Client: The target is the UPF0145 protein BK127_41960 from an unclassified Paenibacillus.

Target sequence: MIVTTTALVEGSPVKQYVGIATGEVIMAANVGRDILASFTDLVGGRSKAYETKLIEARDEAFKEMTQEASQMGANAIIGVDVNYEVVRQGMLMVAVSGTAVII

Starting minibinder: SEYLALMYRDENGRIVLSIDALSRSIIRRVEREVRRTARFRVTRDGDTYRFRFAPGDYDGADAAIRAIERIAAQ

The predicted pose of the binder on its target:
């Protein structure tokens, strides 16, 4: 399945818009009292373990979105967007969304 | 105690809580506490423990995260 942030796949026009596909993963860690300060350190490369886990969270979110799109009968996801949101102390949500299509 | 955890949905819609870096003794304490109010299965894959709750059992998954927060802070 093609997954892209672009609005179209060059050379493969959209034949059908199937719906919106999403994926959400929550990452929780015991990294401190202020989640913003903790994730600032993580983004700055403070710990390889945290970086690896954040990548795993994103990959799991994409997997969930891709599975949803496939179940809807899509063969591509366009306009994909990735969001990182602090939910509360020690908790980050990775959310992905895209338009499920047949190309 | 330090830990890293993910919460997500699997292919069957079950809520999965995946936890790294906690000792077996802490995991058993968490399991014992959460079992009082929720049904779930626990599996181990290397250093990772996975709690699998029924689809839609967000209360059970939340109870587990909160138990981890309390017990790991000790």
């Amino acid at each position: 399945m093609i997954v892209t942030t672009t609005a179209l796949v060059e050379g493969s026009p959209v034949k059908q818009y199937v719906g919106i596909a999403t994926g959400e993963v929550i990452m929780a860690a015991n990294v401190g009292r202020d989640i913003l300060a903790s994730f600032t350190d993580l983004v700055g490369g403070r710990s390889k373990a945290y970086e690896t886990k954040l990548i795993e969270a994103r990959d799991e979110a994409f997997k969930e979105m891709t599975q949803e799109a496939s179940q809807m009968g899509a063969n591509a996801i366009i306009g994909v967007d990735v969001n990182y949101e602090v939910v509360r102390q020690g908790m980050l949500m990775v959310a992905v969304s895209g338009t499920a299509v047949i190309i | 105690s330090e830990y890293l955890a993910l919460m997500y949905r699997d292919e069957n819609g079950r809520i999965v809580l995946s936890i790294d870096a906690l000792s077996r003794s802490i995991i058993r304490r968490v399991e014992r506490e959460v079992r009082r109010t929720a049904r779930f299965r626990v599996t181990r894959d290397g250093d990772t423990y996975r709690f699998r709750f029924a689809p839609g059992d967000y209360d059970g998954a939340d109870a587990a995260i909160r138990a981890i927060e309390r017990i790991a802070a000790q």

Consultant: All structures and binding effects discussed here are computed, not measured.

Client: The first variant combines E2Y, L6F and E11N. The binder's Leu6 rests against target Val25, Met27, Lys53, Glu56 and Ala57, while Glu2 grazes target Asn30 and Glu11 grazes target Gln67 and Gln71. Would the predicted hold be firmer?

Consultant: No, far weaker, with no reliable bound structure. Phenylalanine may be too bulky for Leu6's site, though the substitutions are not separated. The starting design remains the incumbent.

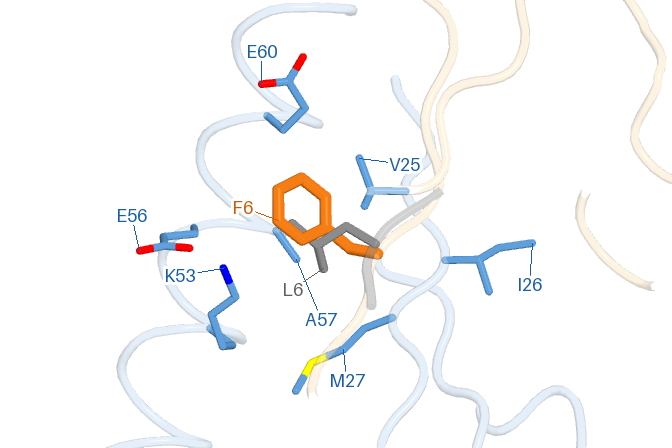
L6F beside target Val25, Met27, Lys53 and Ala57, with the old side chain gray, the new one orange and target residues blue. Dashes in these pictures mark polar contacts in a single prediction; the discussion ignores those that don't recur across predictions.

Client: Glu69, in the binder's second helix, forms a salt bridge with target Arg88. After E69K, is modelled binding more or less avid?

Consultant: Less avid, it seems. Lysine puts a positive charge near that arginine, probably turning attraction into repulsion.

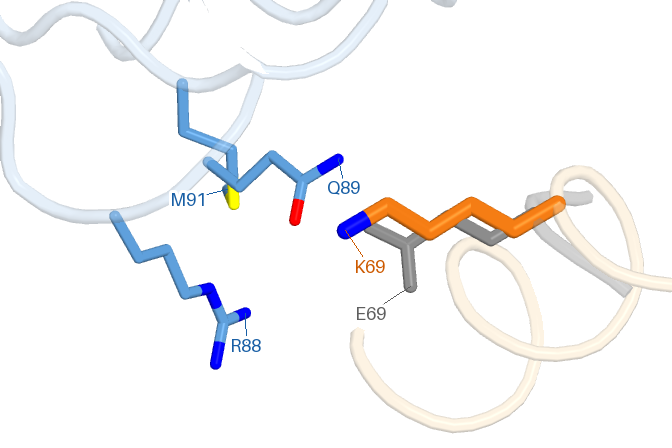
E69K beside target Arg88, Gln89 and Met91.

Client: Is predicted binding gained or reduced with E2D, A21G and R52V? Binder Glu2 brushes target Asn30; binder Ala21 and Arg52 make no lasting contact.

Consultant: Gained, and this variant becomes the incumbent. Asp2 lightly touches target Asn30 and Arg33, the other new residues stay off the interface, and binder Tyr3 loses its packing against target Ala28. These contacts do not explain the gain.

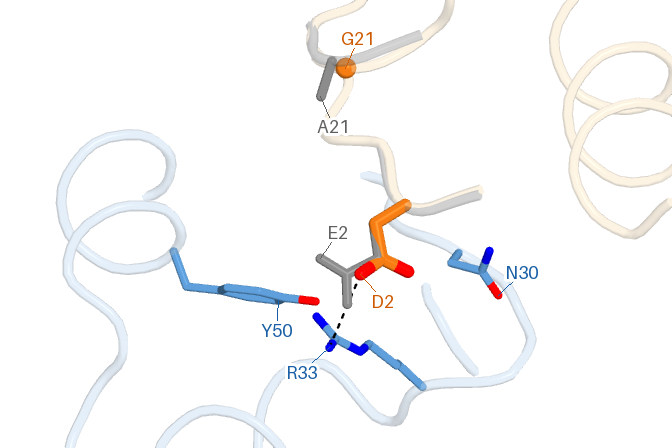
E2D and A21G with target Asn30, Arg33 and Y50's ring.

Client: Next come D2L, A5V and E69R. Asp2 skims target Asn30 and Arg33, Ala5 shares a backbone hydrogen bond with target Ala28, and Glu69 pairs with target Arg88. Would the binder be expected to hold more firmly?

Consultant: No, less firmly. Leu2 makes only glancing contacts, Val5 keeps the backbone bond, and Arg69 trades the salt bridge for a hydrogen bond to target Gln89's backbone. Binder Ile65 also leaves target Met91. The lost charge pair plausibly contributes, as with E69K.

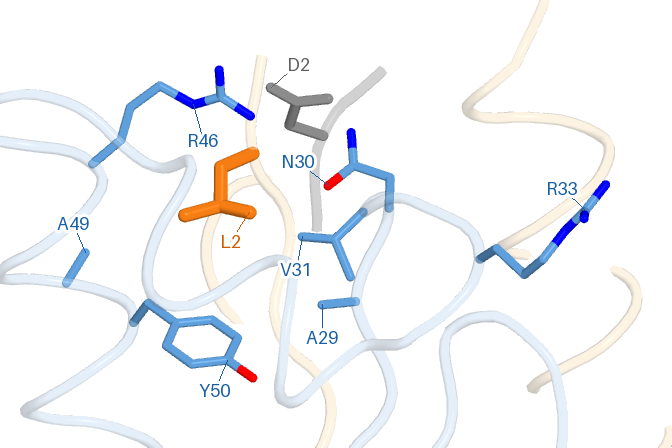
D2L beside target Asn30, Val31, Arg46 and Tyr50.

Client: The binder's loop residue Glu11 only just reaches target Gln67 and Gln71. After E11D, is predicted binding more or less avid?

Consultant: Apparently neither, so the incumbent stays. Asp11 gains a salt bridge to target Lys63 and a hydrogen bond to target Gln67, but these may barely repay the cost of shedding water.

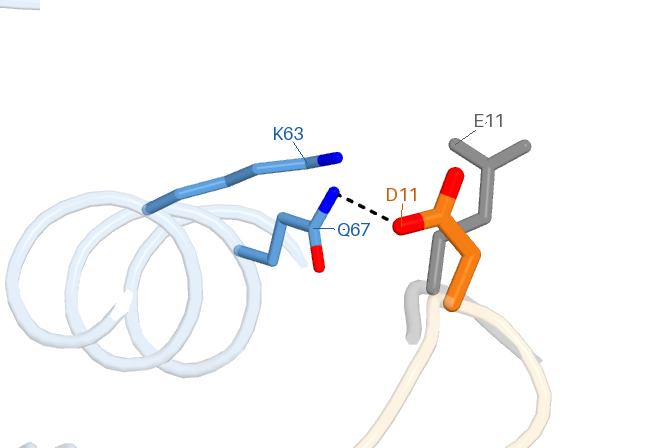
E11D beside target Lys63 and Gln67.

Client: A5V, L6F and R9F all lie in the binder's first strand. Ala5 bonds to target Ala28, Leu6 nestles between the target's strand and helix, and Arg9 forms salt bridges with target Glu24 and Glu64. Is computed binding gained or reduced?

Consultant: Greatly reduced, with no trustworthy placement of the binder. Crowding at position 6 and losing the charge at position 9 are both plausible causes.

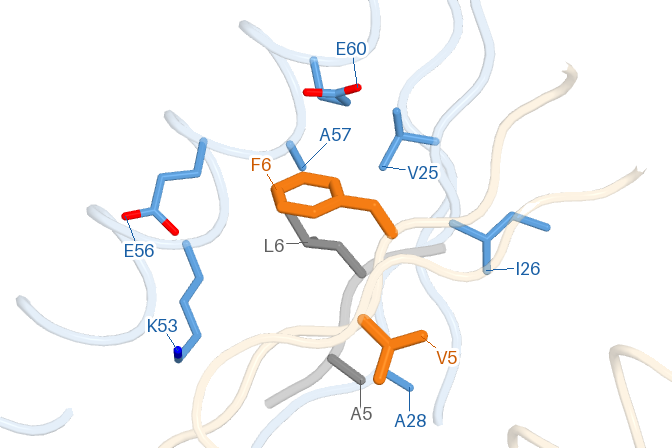
L6F and A5V beside target Val25, Ala28, Lys53 and Ala57.

Client: Binder Met7 lies against target Ile26, and their backbones share a hydrogen bond. Would M7I give a firmer predicted hold?

Consultant: Yes, firmer, and it joins the incumbent. Ile7 keeps both interactions, and binder Arg9 now also packs against target Glu64. Isoleucine's beta-branched side chain favors an extended backbone, which may steady the strand pairing.

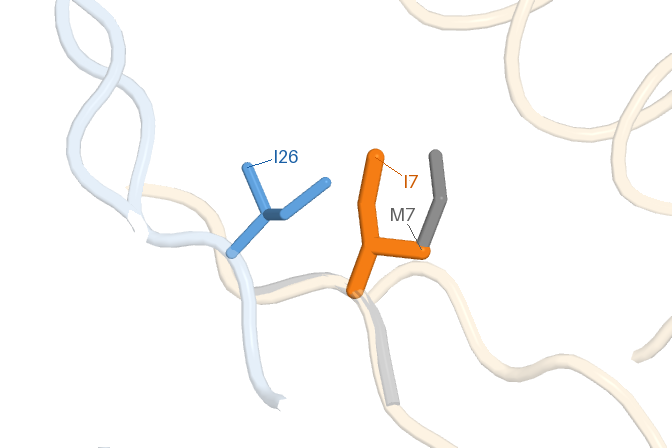
M7I beside target Ile26.

Client: Consider A5N, E11D and E69D. Ala5 pairs with target Ala28, Glu11 brushes target Gln67 and Gln71, and Glu69 bridges to target Arg88. Is modelled binding more or less avid?

Consultant: Far less avid, it seems, and no dependable complex emerges. E11D alone looks neutral, so suspicion falls on the others: asparagine suits strands poorly, and the shorter Asp69 may not reach target Arg88.

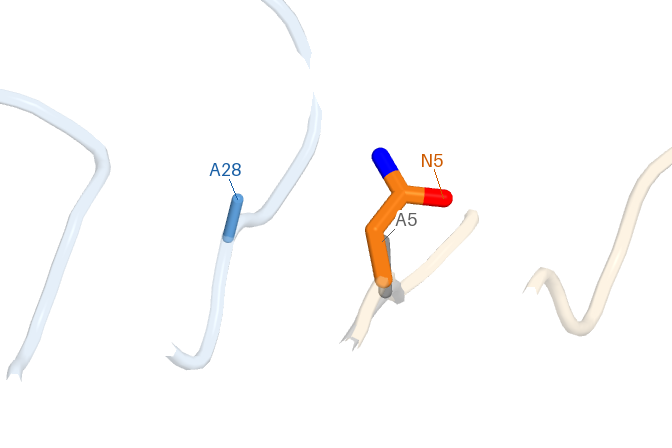
A5N beside target Ala28.

Client: Is predicted binding gained or reduced with E11A, R50T and I65L? Glu11 has those same light contacts, Arg50 has no steady partner on the target, and Ile65 leans on target Ala28 and Met91.

Consultant: Neither; it is about unchanged, and none is kept. Ala11's backbone bonds to target Gln71, Thr50 stays clear, and Leu65 retains target Ala28 but loses Met91. These small changes may cancel or simply matter little.

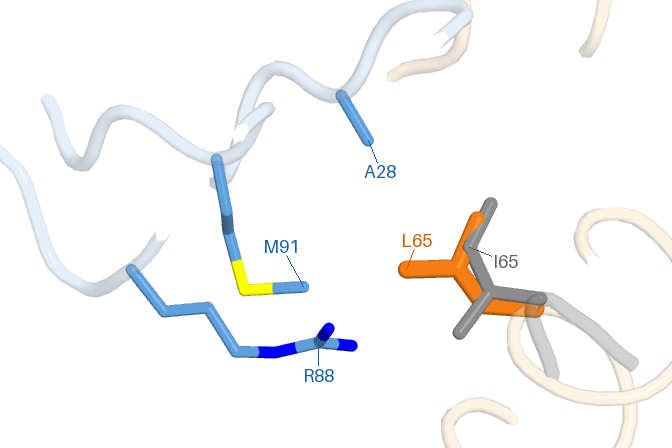
I65L beside target Ala28, Arg88 and Met91.

Client: What about D10L, D20M and E69R? Asp10 grazes target Gln67, while Asp20 and Glu69 form salt bridges with target Lys53 and Arg88, respectively. Would the modelled grip be firmer?

Consultant: No, far weaker, and the binder's position becomes uncertain. Removing the acidic partners of both basic residues is a likely reason, although each substitution's share is unknown.

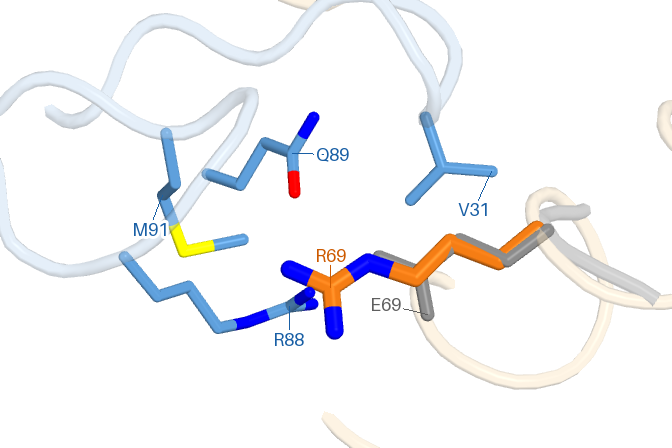
E69R, laid onto the incumbent's pose, beside target Val31, Arg88, Gln89 and Met91.

Client: Now take D2W, I7F and Y8R. In the incumbent, Asp2 bonds to target Asn30 and bridges to Arg46, Ile7 pairs with target Ile26, and Tyr8 rests on target Val25 and Glu60. Is predicted binding more or less avid?

Consultant: Much less avid, it seems, with no structure reliable enough to read contacts from. Added bulk at positions 2 and 7, or losing the ring at 8, could disturb the strand's fit.

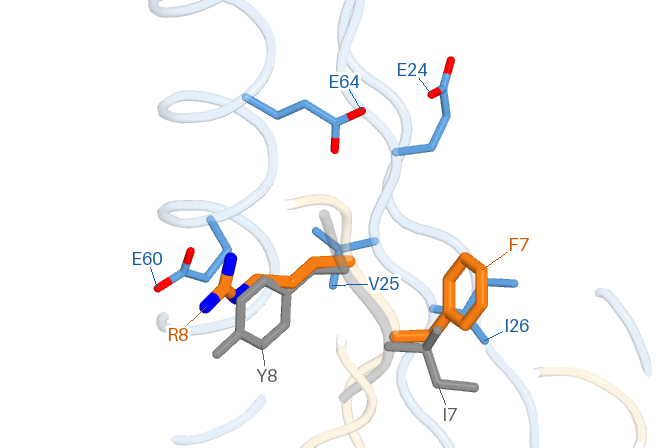
Y8R and I7F beside target Val25, Ile26 and Glu60.

Client: Another variant carries D2S, Y3K and Y8H. Asp2 and Tyr8 start as just described, and binder Tyr3 lies against target Ala29 and Asn30. Is computed binding gained or reduced?

Consultant: Sharply reduced. Ser2 merely grazes target Tyr50, Lys3 shifts to target Val31, and His8 keeps tyrosine's partners, adding a hydrogen bond to target Glu60. Target Arg88 switches from binder Glu69 to Asp62. This suggests a rearranged interface whose new contacts fail to replace the old.

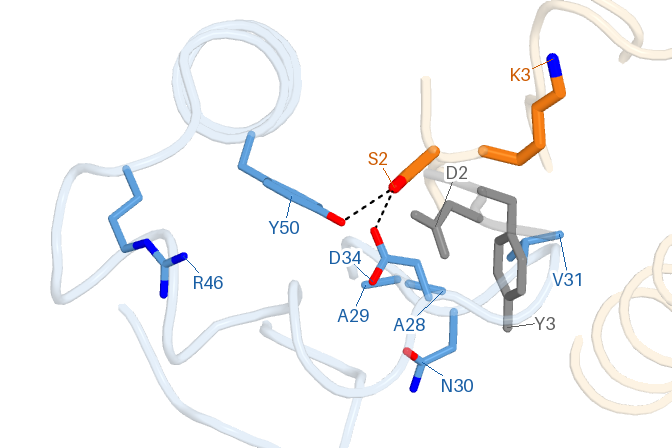
Y3K and D2S beside target Ala29, Asn30, Val31 and Tyr50.

Client: Binder Leu4 sits against Ala49, Tyr50 and Lys53 on the target's helix. Would L4V be expected to hold more firmly?

Consultant: No, less firmly. Val4 touches target Met27 and Lys53 but loses Ala49 and Tyr50, and binder Asp2 loses its bond to target Asn30. Valine suits strands but is probably too short here.

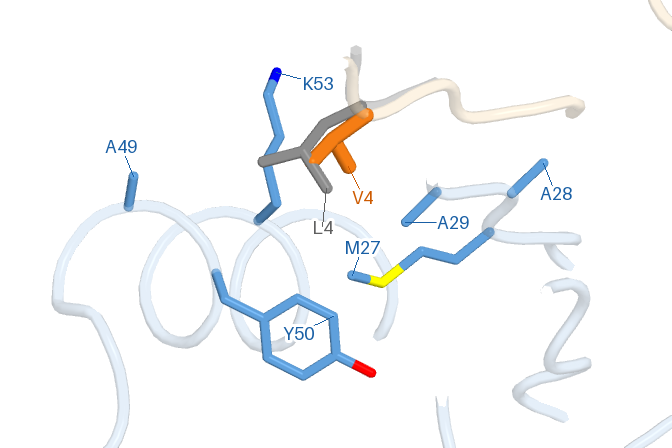
L4V beside target Met27, Ala49, Tyr50 and Lys53.

Client: After E11A, D62F and I68V, is modelled binding more or less avid? Glu11 skims target Gln67 and Gln71; Asp62 and Ile68, in the binder's second helix, have no stable target contact.

Consultant: More avid, it seems, and all three enter the incumbent. Phe62 settles against target Ile26 and Met91, Ala11's backbone bonds to target Gln71, and Val68 stays clear. Covering that hydrophobic patch is a plausible explanation, but no variant isolates D62F.

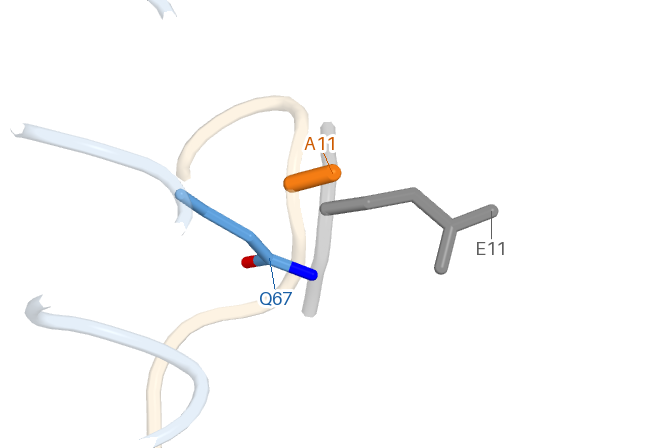
E11A beside target Gln67.

Client: Binder Ile65 now rests on target Ala28. Is predicted binding gained or reduced with I65L alone?

Consultant: Neither; it looks unchanged, so isoleucine stays. Leu65 keeps that contact, suggesting either aliphatic shape serves.

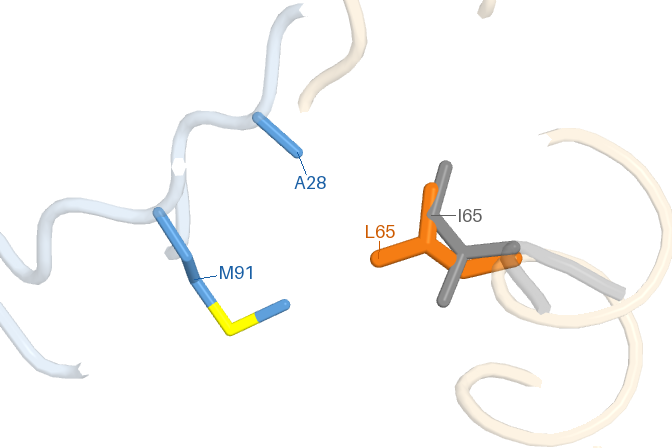
I65L beside target Ala28 and Met91.

Client: And Y3Q, A5H and D20S? Tyr3 contacts target Ala29 and Asn30, Ala5 pairs with target Ala28, and Asp20 bridges to target Lys53 while lying near Glu56. Would the predicted hold be firmer?

Consultant: No, far weaker. Gln3 and His5 keep their backbone pairing and add hydrogen bonds to target Asn30, but Ser20 loses the salt bridge. Binder Ser1 also loses its bond to target Asn30, and binder Leu4 leaves target Ala49. The added polar bonds apparently cannot offset those losses.

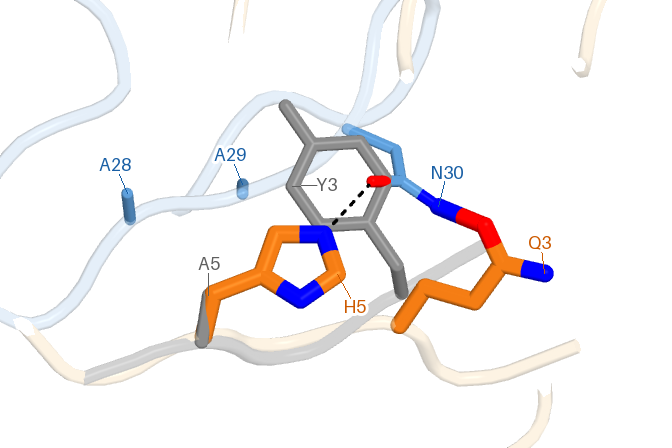
Y3Q and A5H beside target Ala28, Ala29 and Asn30.

Client: Which design comes out best overall?

Consultant: The incumbent carrying E2D, M7I, E11A, A21G, R52V, D62F and I68V. It is predicted to bind far better than the start, with a confidently modelled interface.

Its sequence: SDYLALIYRDANGRIVLSIDGLSRSIIRRVEREVRRTARFRVTRDGDTYRFVFAPGDYDGAFAAIRAVERIAAQ

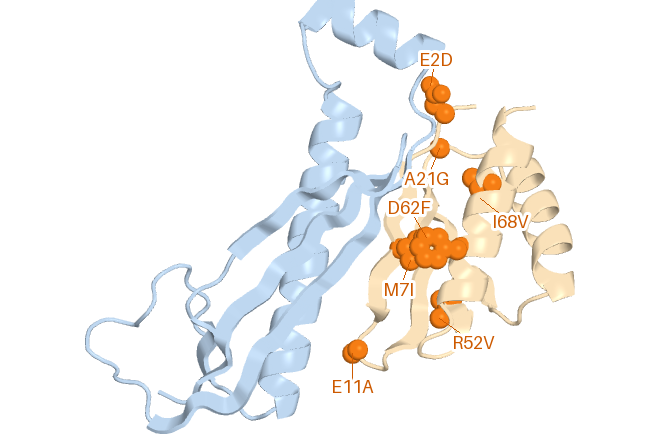
The whole final complex, with the target pale blue, the binder pale orange and side chains that differ from the start as orange spheres.

Client: What does this target want from a binder?

Consultant: The predictions favor a binder strand and its leading loop paired with the backbone of target Ile26, Ala28 and Asn30. Along that stretch they favor Asp2, Tyr3, a small Ala5, beta-branched Ile7 and Tyr8, with leucines at 4 and 6 reaching the target's helix. Around it they favor complementary charges: binder Arg9 for target Glu24 and Glu64, binder Asp20 for target Lys53, and binder Glu69 for target Arg88. On the binder's helix, hydrophobic Phe62 covers target Ile26 and Met91, and isoleucine or leucine at 65 meets target Ala28.

The predictions disfavor shortening binder Leu4 or placing a positive charge at 69. Less certainly, because the evidence comes from combined substitutions, they disfavor enlarging positions 5 and 6, replacing the tyrosines at 3 and 8, and removing the charges at 9 and 20.